Client: My target is an ArsR family transcriptional regulator from Actinomycetes.

Target sequence: MADALSAAAEPTRRRLLQLLATGPRTVNELAEHFTVTRSAISQHLAVLADAGLVTARKDGRQRFYRVVPAGIAQLRAEINRFWSTELELLVHDATGTATQQPEEPPQ

Starting minibinder: EKKYPSFEDLLDHFVERTTKRFKDKYGGDYEGLLNAMIKIMIKILMKKKEKRGGDSDSVDSIVEIIEETLEELKNNSSIDFLDFL

This is the structural model for those sequences.
């Protein structure tokens, strides 16, 4: 879990996940979207694969990368848990958890 | 007493606190991911506010917006993780 979030946090790796979400792609196809080297893209993909977020499959002479649905689902669940907590806090702010200072001034 | 005069003021507080809490939990290396996530969450909340029109700064309207978003998160139905990227 922490490895997946760490892997996804780097901007190039986030973009790679976004591209792969639309379908399997080769390193050459992915590299067209970046100014870094093909070797750098391969290194990023290895980090994502080690974190369980992508996998590669050989199809003929080409190697295609794709997202791993279970890894993506686990990452999504962690992010949704974070947001649920933050939105609950926001509800308290909006209702004026001003009841945190409910002591009415004497008058 | 109302702490925040408008939805936008409330959201400024939300962004500031959420940023701190995220960094405390996951570390500073996650800033790019956090920025993307906050951008999309704010977009979602503001879209719901616009849908409700001119009385949307009332406490009741703000709470409805937030609780609707919470319900959508619980149902795993409205927030696509990949849109956060």

How does this design sit on the target?

Consultant: The structures and binding effects I describe are all computed predictions, not experimental findings. The binder's three helices gather around a helical stretch of the target that offers Phe82, Trp83, Leu87 and Leu90 for hydrophobic packing. On the binder's first helix, Arg17 and Arg21 form salt bridges with target Asp93 and Glu86, respectively. This design is our first reference, the running best on which each substitution is made.

Client: If we make Phe84Val in the binder, do we lose affinity?

Consultant: No, predicted affinity is kept. Phe84, in the binder's tail, rests against target Ile79, whereas the smaller valine finds no lasting partner. That contact seems dispensable, but without a gain the reference stays.

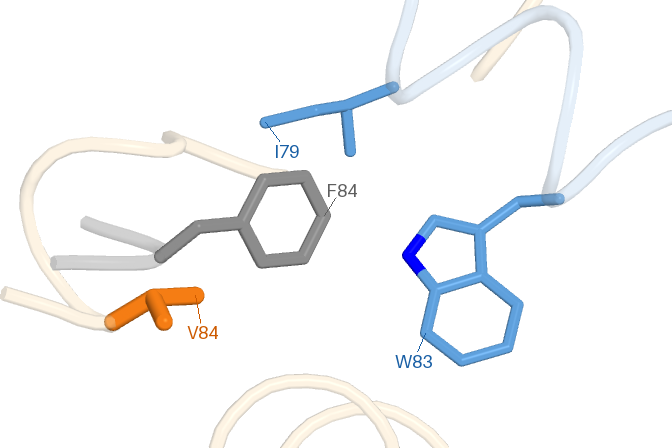
Phe84Val near target Ile79 and Trp83, with the old side chain gray, the new one orange and target residues blue. These views use one predicted model apiece and draw its polar contacts as dashes; the text goes by what most predictions agree on, which may be fewer bonds.

Client: Describe how the Phe14His variant binds compared with the reference.

Consultant: It is predicted to bind more weakly. On the first helix, Phe14 lies against target Trp83, Glu86, Leu87 and Leu90. Histidine hydrogen-bonds to Glu86 and touches Leu89 and Leu90 of the target, but leaves Trp83 and Leu87. Binder His13 also loses its hydrogen bond to target Asp93. The new polar contacts apparently fail to repay these losses, so Phe14 stays.

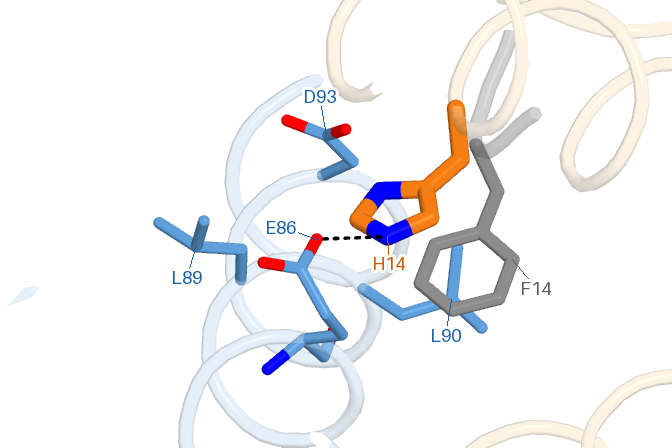
Phe14His near target Glu86, Leu89 and Leu90, with the old binder laid onto the new pose.

Client: Would the Phe81Thr variant be a stronger or a weaker candidate?

Consultant: Neither; it looks equivalent in the predictions and is not adopted. The ring in the binder's tail contacts target Arg76 and Ile79, while threonine hydrogen-bonds to target Asn80 instead, perhaps an even trade.

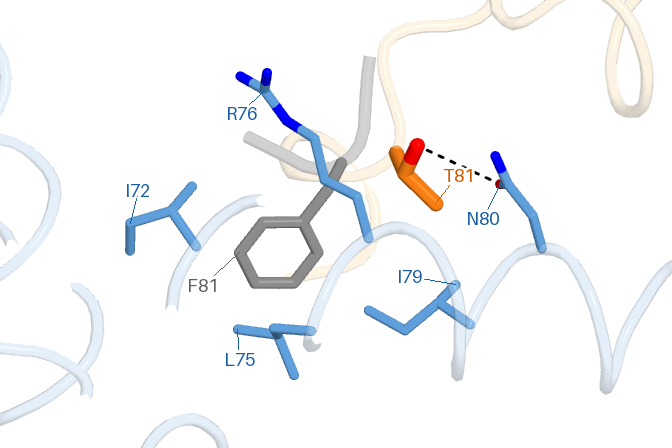
Phe81Thr beside target Arg76, Ile79 and Asn80.

Client: Does Arg21Lys reduce binding?

Consultant: Yes, it reduces predicted binding, so Arg21 stays. Lysine at this first-helix position keeps the salt bridge to target Glu86 but loses contact with target Leu89, and binder Thr18 no longer hydrogen-bonds to that glutamate. Arginine's broad, flat end probably contributes something beyond charge.

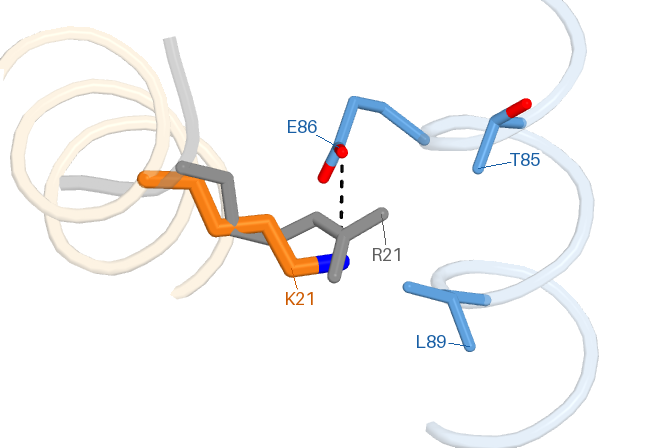
Arg21Lys beside target Thr85, Glu86 and Leu89.

Client: Suppose Tyr26Trp were present. Would this become a poorer binder?

Consultant: No, it is expected to be about as good as before, and the reference stands. Tyr26, late in the first helix, touches target Leu5. The larger tryptophan also reaches target Phe82, but binder Ile38 parts from target Trp83, which may cancel the gain.

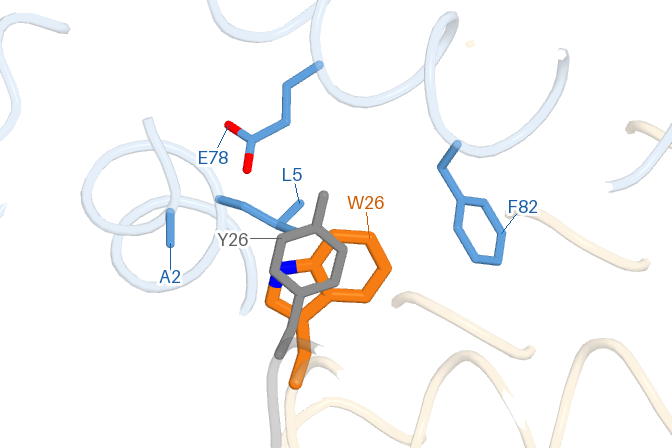
Tyr26Trp near target Leu5 and Phe82.

Client: If we make Gly32Asp, do we lose affinity?

Consultant: No, computed affinity holds, with no gain to carry forward. Gly32 on the second helix only grazes target Arg14. Aspartate brushes target Pro11 as well, but forms no salt bridge with the arginine despite its opposite charge.

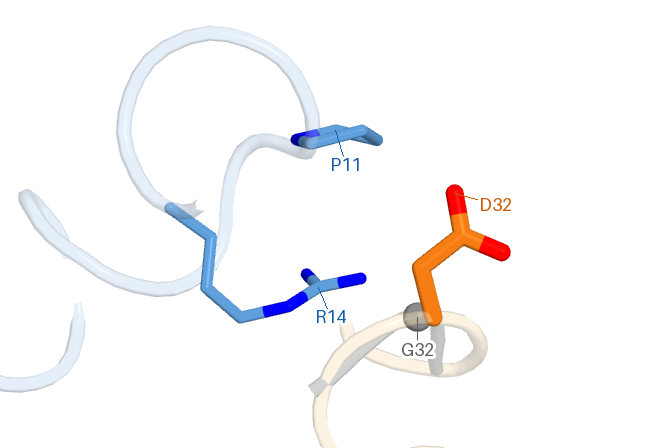
Gly32Asp near target Pro11 and Arg14.

Client: How does the Leu11Phe variant compare with the reference?

Consultant: Its modelled binding is weaker, so Leu11 stays. This first-helix leucine hardly reaches target Leu90, and phenylalanine settles against it. However, binder Thr18 loses target Trp83 and binder Tyr30 loses target Leu5, so the added bulk may disturb the fit elsewhere.

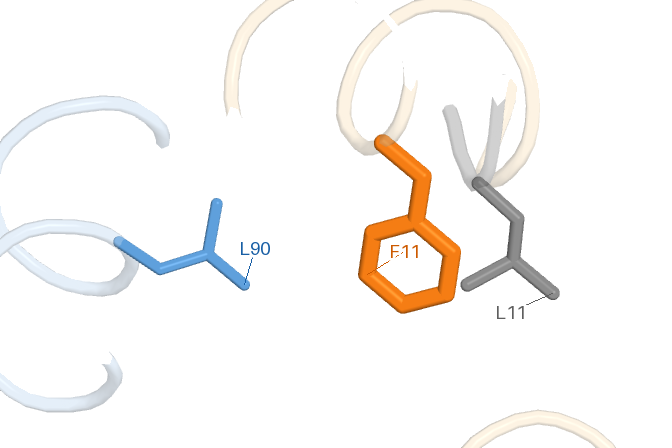
Leu11Phe beside target Leu90.

Client: Would Thr18Asn make a stronger or a weaker candidate?

Consultant: Weaker, the predictions suggest, so it is dropped. Thr18 on the first helix contacts target Phe82, Trp83 and Glu86, hydrogen-bonding to the last. Asparagine loses that bond and the Trp83 contact, and binder Arg21 loses its packing against target Glu86 and Leu89. The amide seems a poorer fit for this partly hydrophobic spot.

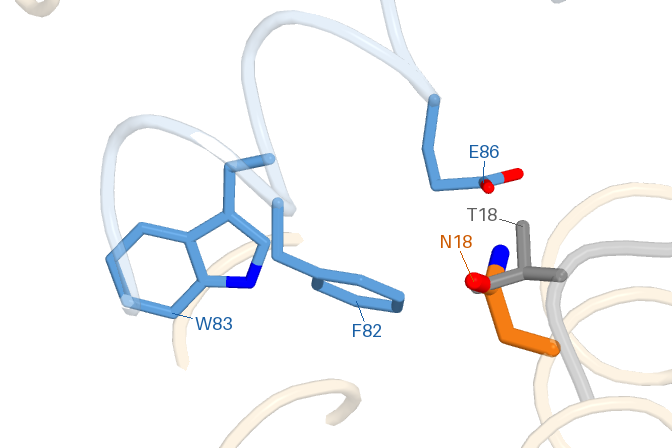
Thr18Asn beside target Phe82, Trp83 and Glu86.

Client: Does Val59Pro reduce binding?

Consultant: No, predicted binding holds, and the reference is unchanged. Val59 skims target Ala94 and Thr95, and proline skims only Ala94. Proline often disrupts helices, but its place near the start of the third helix may make it tolerable.

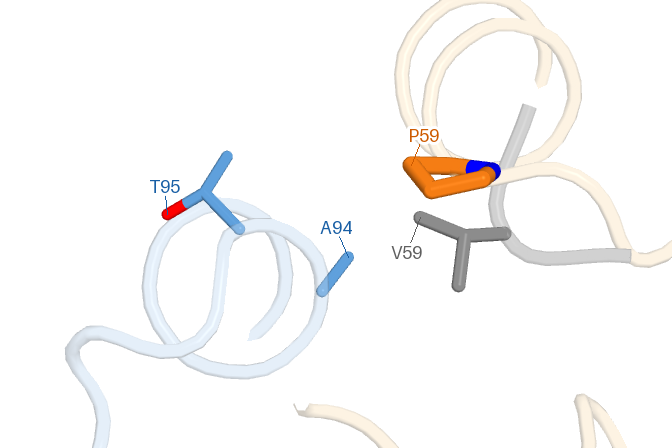
Val59Pro near target Ala94 and Thr95.

Client: Suppose we had Ile62Met. Would the binder be poorer?

Consultant: No, about as good in the predictions, so Ile62 remains. Either side chain on the third helix makes only glancing contact with target Ala94. A new contact between binder Phe22 and target Leu5 brings no evident benefit.

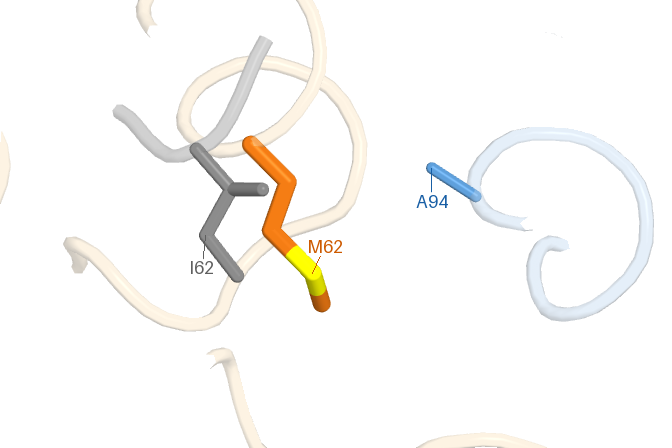
Ile62Met near target Ala94.

Client: If we make Met37Gln, does affinity fall?

Consultant: No, it is predicted to stay level, and the reference stands. Met37 on the second helix lies against target Ile79, Phe82 and Trp83. Glutamine keeps only Trp83 but adds a hydrogen bond to it, which may offset the lost packing.

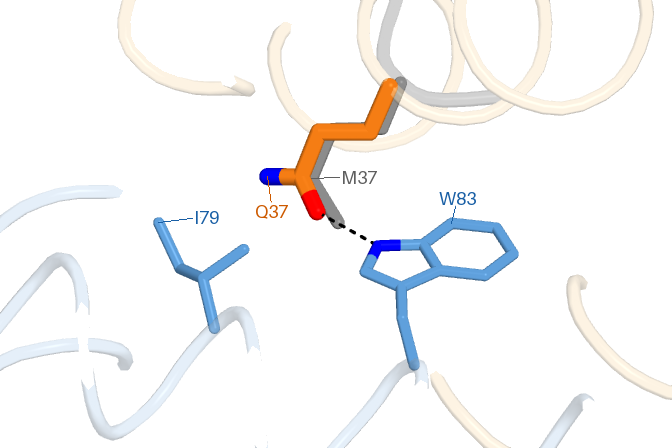
Met37Gln near target Ile79 and Trp83, with the old binder laid onto the new pose.

Client: Describe how the Ile66Val variant binds relative to the reference.

Consultant: It is expected to bind much as the reference does, and is not carried forward. Valine is one carbon smaller, yet from the third helix it touches the same target residues: Leu87, Leu90 and Val91. Binder Ile62 gains contact with target Ala94, while binder His13 loses its hydrogen bond to target Asp93.

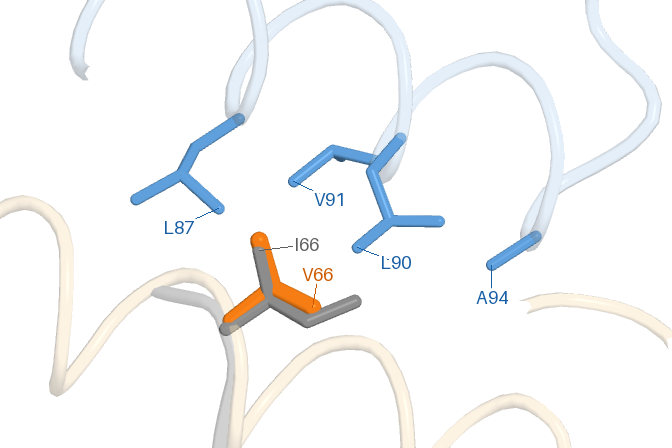
Ile66Val beside target Leu87, Leu90, Val91 and Ala94.

Client: Would the Thr18Arg variant be a stronger or a weaker candidate?

Consultant: Stronger, according to the predictions, and it becomes the reference. Arginine gives up threonine's contacts with target Phe82 and Trp83, forms a salt bridge with target Glu86 in place of the hydrogen bond, and lies along target Leu89. The pose shifts too: binder Phe14 trades target Trp83 and Leu87 for Leu89, while binder Leu11 and Leu34 meet target Leu90 and Phe82, respectively. Both the charge pairing and the new seating may contribute.

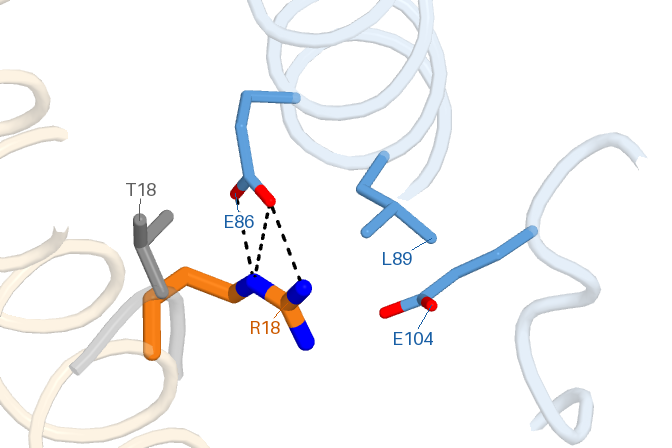
Thr18Arg near target Glu86, Leu89 and Glu104, with the old binder laid onto the new pose.

Client: Does Arg18Glu reduce binding from that reference?

Consultant: Yes, it reduces predicted binding greatly, so Arg18 stays. The salt bridge and the contact with target Leu89 disappear, and a negative charge now sits next to target Glu86. Repulsion between the two acids is the likely cause.

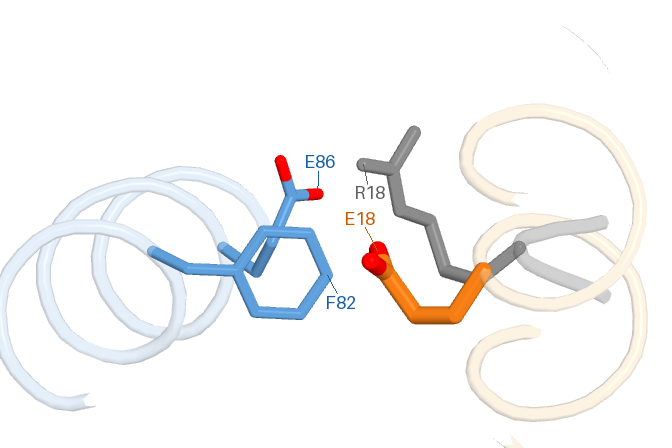
Arg18Glu near target Phe82 and Glu86, with the old binder laid onto the new pose.

Client: Suppose Ile38Ala were present. Would this be a poorer binder?

Consultant: Yes, it is predicted to be far poorer, so Ile38 stays. In the reference, this second-helix residue presses against target Phe82 and Glu86. The alanine variant cannot be placed reliably on the target, so its contacts are unknown, though isoleucine's bulk plausibly supports the center of the interface.

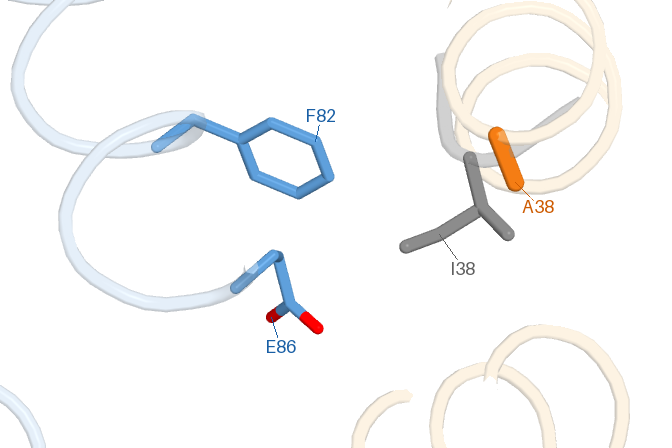
Ile38Ala near target Phe82 and Glu86, with the variant laid onto the earlier design's pose.

Client: If we make Ile66Ala, do we lose affinity?

Consultant: No, we gain a great deal of predicted affinity, and this variant becomes the reference. Ile66 contacts target Leu87, Leu90 and Val91, whereas alanine only grazes Leu87 and Val91. Elsewhere, binder Met37, Leu45 and Ile62 gain contacts with target Trp83, Leu90 and Ala94, respectively. Backbone hydrogen bonds to target Arg76 are lost, as is binder Phe84's contact with target Trp83.

Removing bulk may let the neighbors settle closer, and alanine also suits a helix. Valine perhaps removes too little, but that variant has Thr18 rather than Arg18, so the comparison is imperfect.

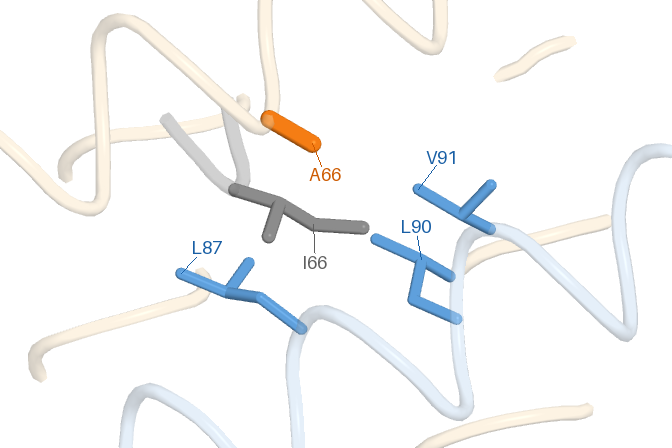
Ile66Ala beside target Leu87, Leu90 and Val91.

Client: Which design is best overall?

Consultant: Thr18Arg/Ile66Ala, which is predicted to bind far better than the starting design and has a confidently modelled interface.

Final sequence: EKKYPSFEDLLDHFVERRTKRFKDKYGGDYEGLLNAMIKIMIKILMKKKEKRGGDSDSVDSIVEIAEETLEELKNNSSIDFLDFL

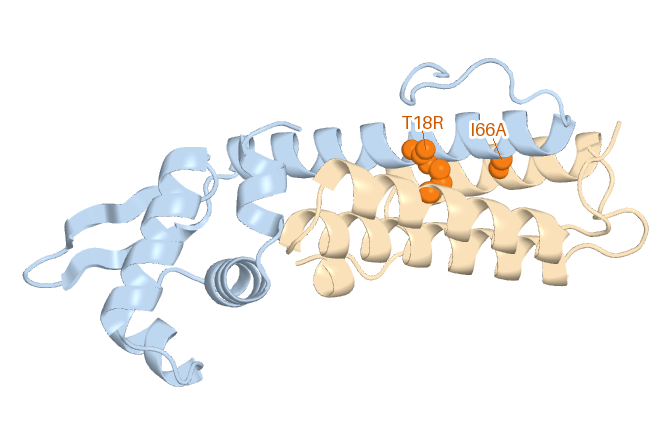
The whole Thr18Arg/Ile66Ala complex, with the target pale blue, the binder pale orange and the substituted side chains as orange spheres.

Client: What does this target want from a binder?

Consultant: The predictions favor hydrophobic cover for target Phe82, Trp83, Leu87 and Leu90, supplied by binder residues including Phe14, Ile38, Met41, Leu45 and Leu70. Of these, variants probe only positions 14 and 38, which favor a nonpolar ring and a bulky aliphatic side chain, respectively.

Alongside that patch, they favor arginines facing the target's acids. In the final design, binder Arg17, Arg18 and Arg21 pair with target Asp93, Glu86 and Glu104, in that order. At binder position 66 they favor a small alanine, at least with Arg18 present, so more direct contact is not always better.

They argue against glutamate or asparagine at binder position 18, alanine at 38, histidine at 14, lysine at 21 and phenylalanine at 11. The substitutions at binder positions 26, 32, 37, 59, 62, 81 and 84 make little predicted difference in the starting design.